Target, a serine/threonine protein kinase from Gammaproteobacteria: MGMISIYETGKMRVEIGNDEVVKIFKVRPRYKKRYNCEKLALLRLKGLSGFPEIIKYKDDDTTLTMTRLFGENKEQLSDEALQHLRLLVEKMLSAGVARHSLPERDLLIKGGKVSIVDFERVTLRGSPWSPMWLISKKVTRFHLLRLISRHNSALLSEKEKNKLAYFSNIREKLQVLKRLRSKGRKVWRSKTKPGEYTNKFESEKAKK

Starting nanobody, numbered sequentially along the chain: EVQLVESGGGLVQAGGSLRLSCVASGITIGNALMAWYRQPPGNERDWVATIEGEFTVYADSVKGRFTVSRDNAKNTLYLQMNSLEPEDTATYYCWDGENKIWGQGTLVTVSS

The two are predicted to dock like this:
Amino acid sequence: MGMISIYETGKMRVEIGNDEVVKIFKVRPRYKKRYNCEKLALLRLKGLSGFPEIIKYKDDDTTLTMTRLFGENKEQLSDEALQHLRLLVEKMLSAGVARHSLPERDLLIKGGKVSIVDFERVTLRGSPWSPMWLISKKVTRFHLLRLISRHNSALLSEKEKNKLAYFSNIREKLQVLKRLRSKGRKVWRSKTKPGEYTNKFESEKAKK
Amino acid sequence: EVQLVESGGGLVQAGGSLRLSCVASGITIGNALMAWYRQPPGNERDWVATIEGEFTVYADSVKGRFTVSRDNAKNTLYLQMNSLEPEDTATYYCWDGENKIWGQGTLVTVSS
Repeated sequence: MGMISIYETGKMRVEIGNDEVVKIFKVRPRYKKRYNCEKLALLRLKGLSGFPEIIKYKDDDTTLTMTRLFGENKEQLSDEALQHLRLLVEKMLSAGVARHSLPERDLLIKGGKVSIVDFERVTLRGSPWSPMWLISKKVTRFHLLRLISRHNSALLSEKEKNKLAYFSNIREKLQVLKRLRSKGRKVWRSKTKPGEYTNKFESEKAKK
Repeated sequence: EVQLVESGGGLVQAGGSLRLSCVASGITIGNALMAWYRQPPGNERDWVATIEGEFTVYADSVKGRFTVSRDNAKNTLYLQMNSLEPEDTATYYCWDGENKIWGQGTLVTVSS
């Protein structure tokens, strides 16, 4: 593997090669959970375009090797990218992988096509009818609607706009409750979490 | 010249069915990302469905009633609309996301 660049933080080391990315989860709180989450998610997504494809893994070293995806993070997504993302989200959910967020930093855009990266914090389907899975699907879809609304709300149906308003109200109430319960120190709050494997890492390097 | 031409619109009674066609010329639609939209009279454009390859997603308002398909031999995208309701009254547009092209639209009127 020809190594082009390295991105390293306290939580992980990412080695970017020509065609592969090696992600090493450093020993930190919950690192095995994050490693297993991403490994299992990528195994379910194998063979689906628009996602990194797992190549190999080493559990003892919490190391994942995956295909390199190309593209850029963009602040403004095109109508084509937004519609493509609808298809990717449904493919991901059908494979039993639901995301807790869908920020632009986790989206790589190339030629109007979207790829989704970073699967260390996902919900994996156990039972298709479990309340946890059903809620996780709704959360993933809510974030999709919110993202589309930020870029071009004209692409949403009227029913989707109504659902967005309804779930936004629920989410706000839950965030208030979460803040009331949890007031601990934010020692682990990271401002360096990459939104994409390839362009985020390359973009972070270029900024320096 | 590259264009998309919709046809098959018309007047239909509630509960009826209609099939819209979107014929592409100057391009090959293949497995391209394409969509159907509609614009009800006096309202904003409303997303209906999106297709890429064999995978299709639908707006909740039409799921179970509408079906998108394509026939690559005829370079045509279809929208089969069943169990039509007055709320489905709109001008329907075909969209090619890769070439960023819209059709001219075809009017569907659903009477009660």

All binding outcomes are computed from structures that are themselves predicted, and nothing is measured.

## Mutant 1: W95S

Given W95S in CDR3, binding is expected to be greatly diminished relative to the starting design, which is the first reference. Binder Trp95 lies against Asp79, Glu80 and Gln83 on a target helix, whereas the serine mutant cannot be placed reliably. The broad indole probably supplies packing that serine cannot replace.

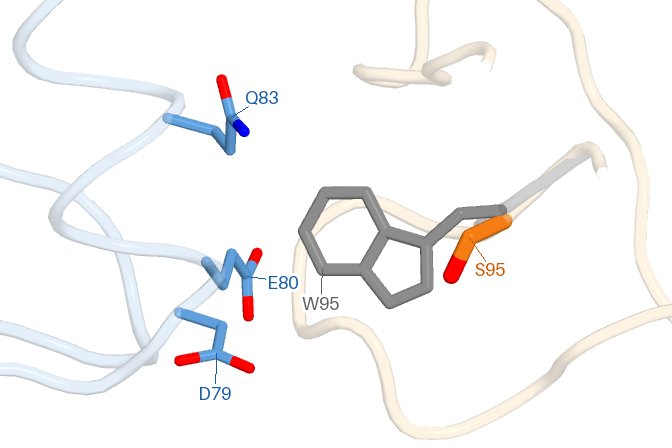
W95S overlaid on the reference pose near target Asp79, Glu80 and Gln83, with the old side chain gray, the new one orange and target residues blue. Throughout, dashed lines are the polar contacts of just the one model drawn; the text counts only contacts that most of the models share.

## Mutant 2: G97R

The predicted grip of the G97R mutant loosens sharply. Gly97 in CDR3 only grazes target Glu80, and arginine leaves the binder without a dependable pose. The nearby acid is evidently not enough to make a positive charge useful here.

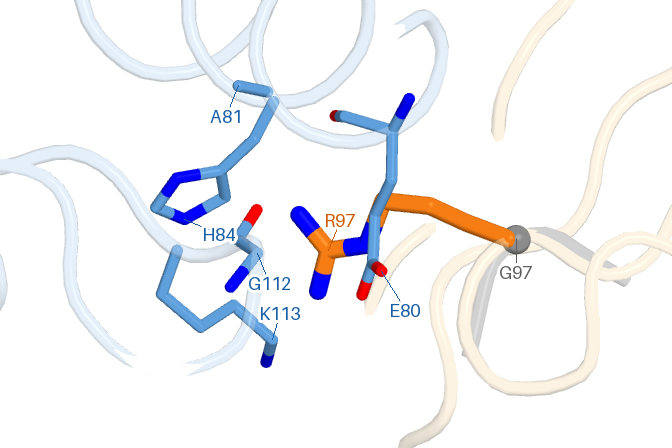
G97R overlaid on the reference pose near target Glu80, His84 and Lys113.

## Mutant 3: E52D

E52D in CDR2 is predicted to stabilize the complex. The shorter acid keeps the hydrogen bond to target His84 and the salt bridge to target Lys113, and adds packing against target Leu87. This fit may outweigh the salt bridges lost by binder Glu98 and Lys100. The mutant becomes the reference.

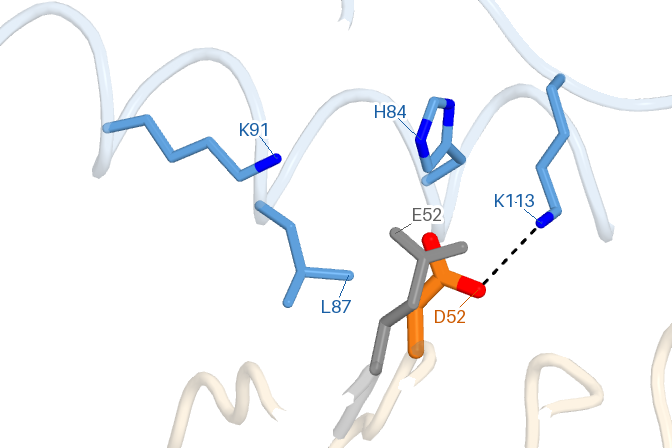
E52D beside target His84, Leu87 and Lys113.

## Mutant 4: V57I

In the V57I mutant, modelled binding is much weaker than in the reference. Isoleucine at this CDR2 position retains valine's contacts with target Arg86 and Leu87 and also reaches Glu90. However, binder Thr50 and Asp60 lose their packing against target Gln83 and Lys159, respectively, suggesting that the added bulk disturbs the fit elsewhere.

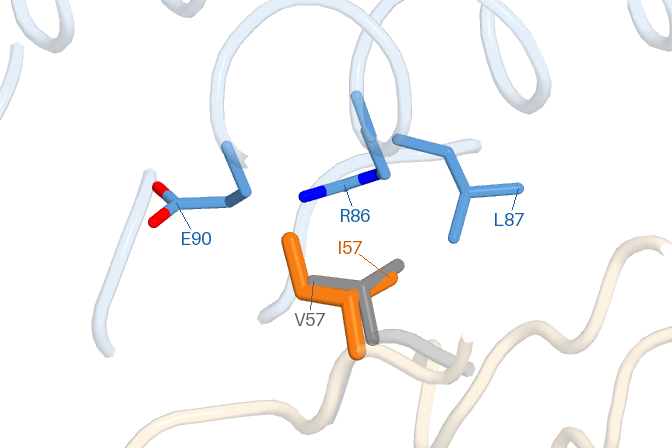
V57I beside target Arg86, Leu87 and Glu90.

## Mutant 5: F55E and V57W

With F55E and V57W in CDR2, the design is predicted to rank far below the reference. Binder Phe55 rests on target Lys91, and binder Val57 on target Arg86 and Leu87, but no credible pose emerges once both are replaced. Crowding at position 57 would agree with V57I, although losing the phenyl ring could also be responsible.

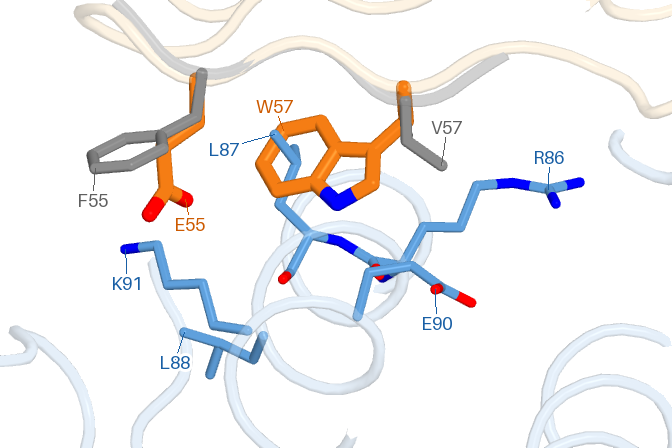
F55E and V57W overlaid on the reference pose near target Arg86, Leu87, Glu90 and Lys91.

## Mutant 6: G97F

Given G97F, expected binding is essentially unaltered. Where glycine skims target Glu80, the ring lies against target Glu80, His84 and Lys113. The pose shifts, and binder Tyr37 loses its hydrogen bond to target Gln83 and its contact with target Leu155. Gains and losses appear to cancel, and the edit is not kept.

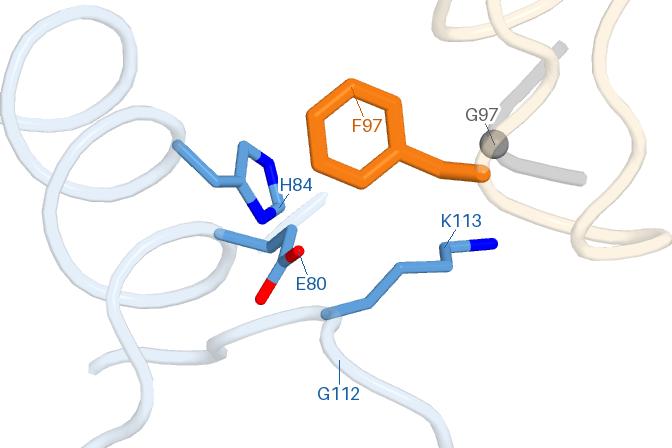
G97F beside target Glu80, His84 and Lys113, with the reference overlaid on the new pose.

## Mutant 7: K100R

The computed grip of the K100R mutant loosens. Lys100 in CDR3 has no consistent partner in the reference, and arginine merely brushes target Ser78. Binder Asp46 now lies near the like charge of target Glu158, a repulsion that may contribute.

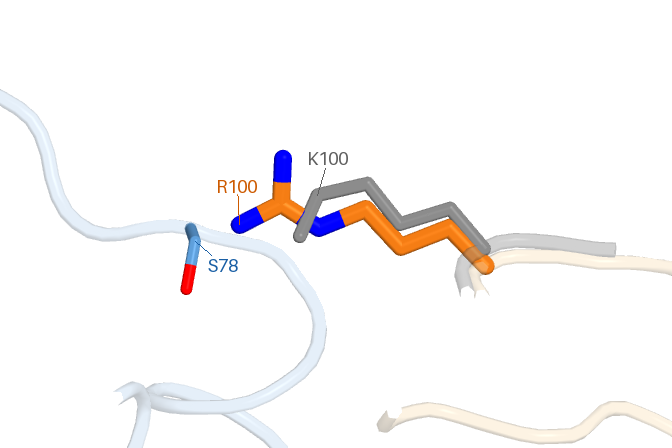
K100R beside target Ser78.

## Mutant 8: L33F and T56M

Together, L33F and T56M are predicted to destabilize the complex severely. Leu33 in CDR1 contacts target Glu80, Gln83 and His84, while phenylalanine meets target His84, Gly112 and Lys113 in a shifted pose. Binder Tyr37 loses target Gln83 and Leu155, and binder Glu44 loses its salt bridge to target Lys161. Position 56 in CDR2 stays at the margin of target Leu87, so bulk at 33 is the likelier cause, though neither edit is isolated.

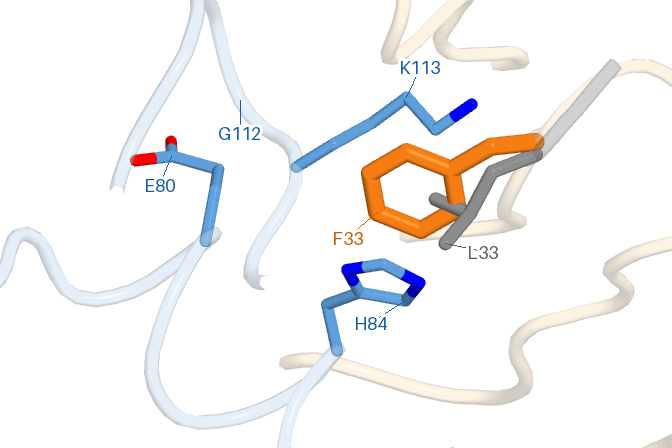
L33F beside target Glu80, His84, Gly112 and Lys113, with the reference overlaid on the new pose.

## Mutant 9: L33R and D52G

In the mutant carrying L33R and D52G, predicted binding is far weaker than in the reference, and the pose is unresolved. The edits remove both the leucine lying against the target helix and the acid that engages target His84 and Lys113. Either loss, or a new positive charge near that lysine, could explain the result.

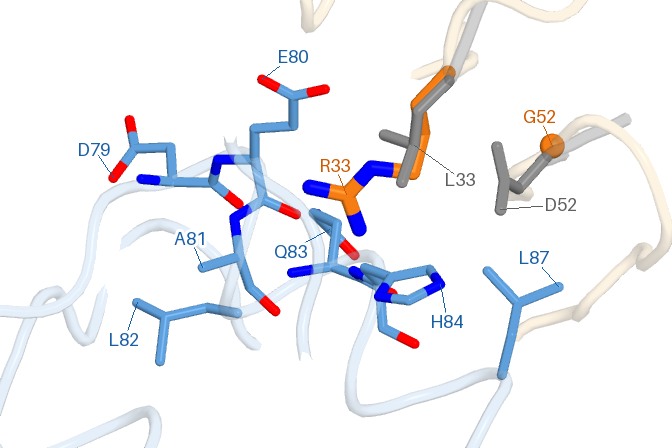
L33R and D52G overlaid on the reference pose near target Glu80, Gln83, His84 and Leu87.

## Mutant 10: L33V

With L33V, the design is expected to rank above the reference as a binder. Valine keeps leucine's contacts with target Glu80 and His84 and adds target Lys113, to which binder Asn31 gains a backbone hydrogen bond. The smaller side chain plausibly lets CDR1 settle closer. This mutant, carrying L33V and E52D, becomes the reference.

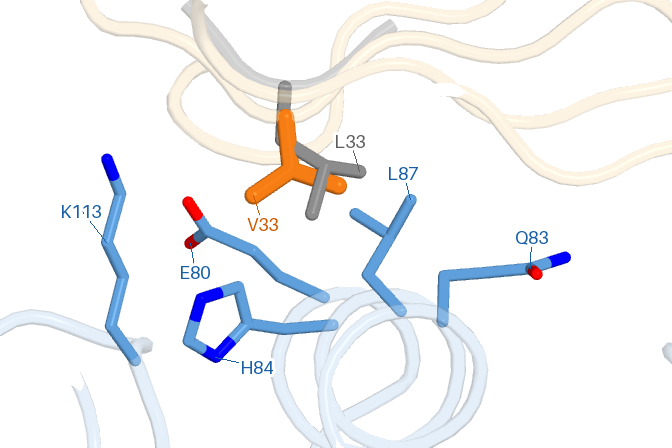
L33V beside target Glu80, Gln83, His84 and Lys113.

## Mutant 11: D52E and T56S

Given D52E and T56S, predicted binding improves. The restored glutamate keeps aspartate's bonds to target His84 and Lys113 and also packs against that lysine. Binder Ser56, like threonine, hardly reaches target Leu87, while binder Tyr37 gains a hydrogen bond to the backbone of target Leu155. Since aspartate is favored in mutant 3, either Val33 changes the preferred length of the acid or serine helps indirectly. Both edits enter the reference, their separate effects unknown.

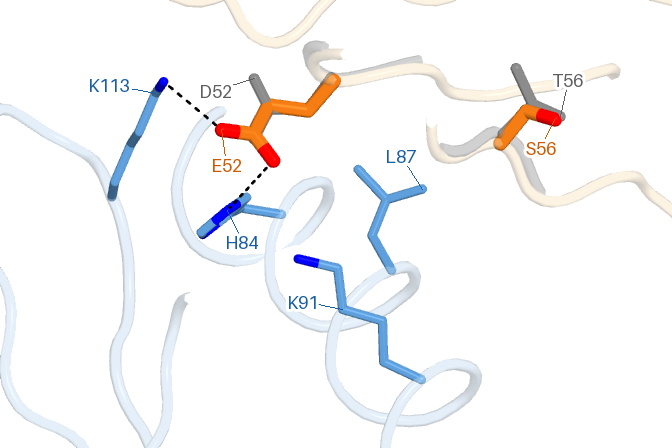
D52E and T56S beside target His84, Leu87 and Lys113.

## Mutant 12: F55L

The modelled grip of the F55L mutant neither tightens nor loosens appreciably. Leucine rests on target Lys91 as phenylalanine does, suggesting that nonpolar contact with the lysine's hydrocarbon stem suffices without a ring. The reference retains Phe55.

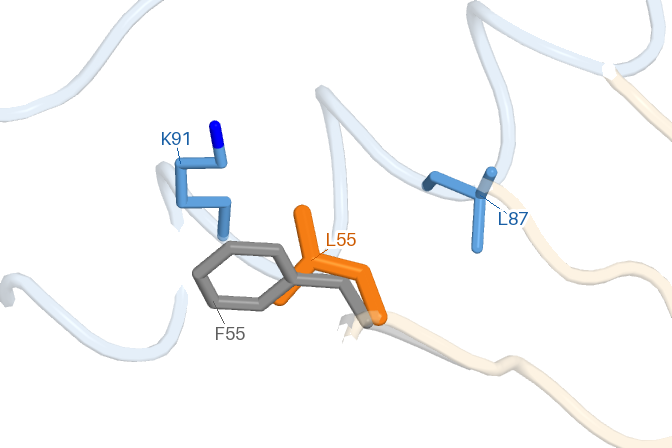
F55L beside target Leu87 and Lys91.

## Mutant 13: T50H and E52H

T50H and E52H in CDR2 together greatly destabilize the predicted complex, which adopts a different pose. Binder His50 keeps threonine's hydrogen bond to target Gln83 but not its contact with target Leu87. Binder position 52 leaves target His84 and Lys113 for the target stretch from Ala154 to Ser157. Losing the salt bridge may release CDR2, although bulk at 50 could also displace it.

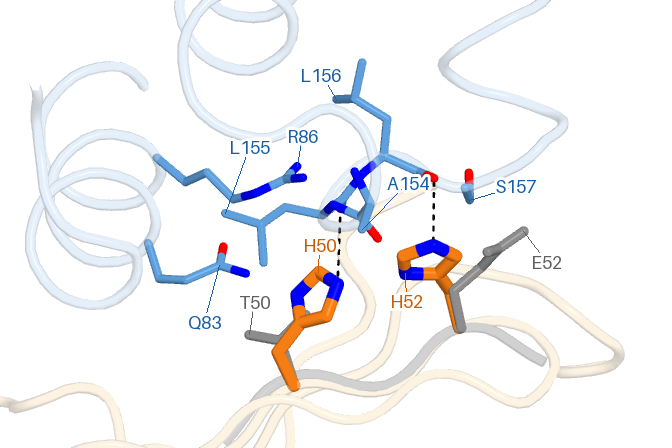
T50H and E52H beside target Gln83 and Ala154 to Ser157, with the reference overlaid on the new pose.

## Mutant 14: E98D

In the E98D mutant, computed binding is weaker than in the reference. Glu98 in CDR3 makes only glancing contact with target Glu80, whereas aspartate holds its negative charge close to that acid. Repulsion is the probable cost.

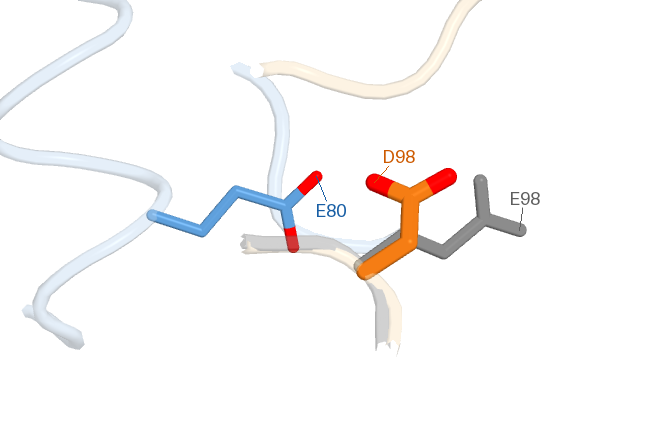
E98D beside target Glu80.

## Mutant 15: S56R

With S56R, the design is predicted to rank below the reference. Both side chains scarcely meet target Leu87, so local contacts do not explain the decline. Although binder Trp47 gains a hydrogen bond to target Gln83, binder Tyr37 loses its bond to target Leu155 and binder Val57 its contact with target Glu90, suggesting an indirect effect.

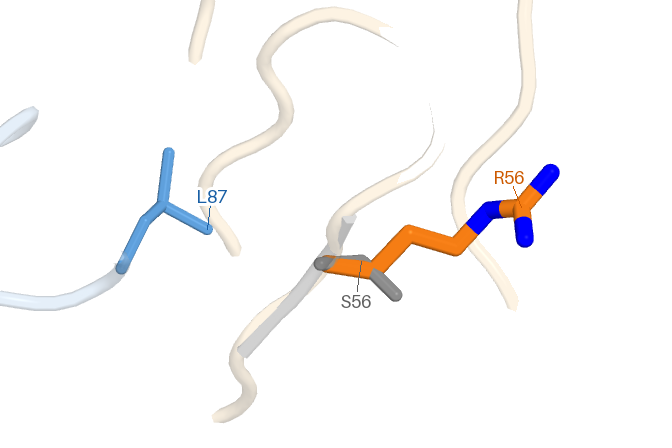
S56R beside target Leu87.

## Final design and target preferences

The best design is mutant 11: EVQLVESGGGLVQAGGSLRLSCVASGITIGNAVMAWYRQPPGNERDWVATIEGEFSVYADSVKGRFTVSRDNAKNTLYLQMNSLEPEDTATYYCWDGENKIWGQGTLVTVSS

It differs from the start by L33V and T56S, with position 52 back to glutamate. Its predicted binding is far better than that of the starting design, and its interface is modelled with confidence.

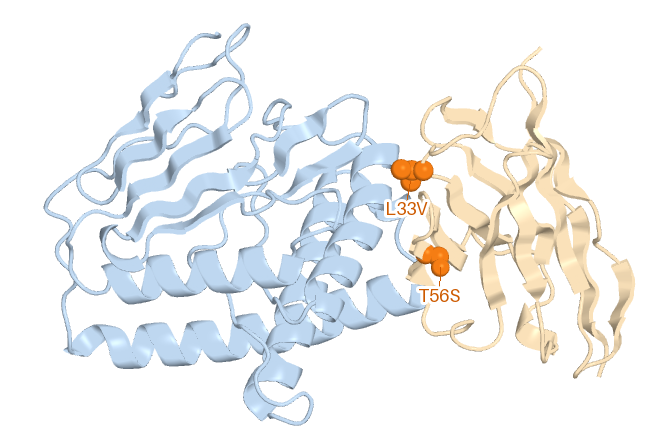
The final complex, with the target pale blue, the binder pale orange and the side chains changed by L33V and T56S as orange spheres.

The predictions favor a binder that covers the target helix from Asp79 to Lys91 and engages target Lys113. On the binder, this means a compact hydrophobic residue at 33, an acid at 52 facing target His84 and Lys113, tryptophan at 95, valine at 57, and phenylalanine or leucine at 55. A small residue appears to suit 56. Binder Thr50 and Tyr37 hydrogen-bond to target Gln83, while framework Tyr37, Glu44, Asp46, Trp47 and Asp60 hold the target segment from Leu155 to Lys163, though none of these is tested individually.

The predictions disfavor added bulk at binder position 57, serine at 95, aspartate at 98, and arginine at 56, 97 or 100. Large residues at 33 or 50 and removal of the acid at 52 also fare poorly, but only paired edits support this. New contacts seem to offer little when they displace those already made with target Gln83 and Leu155.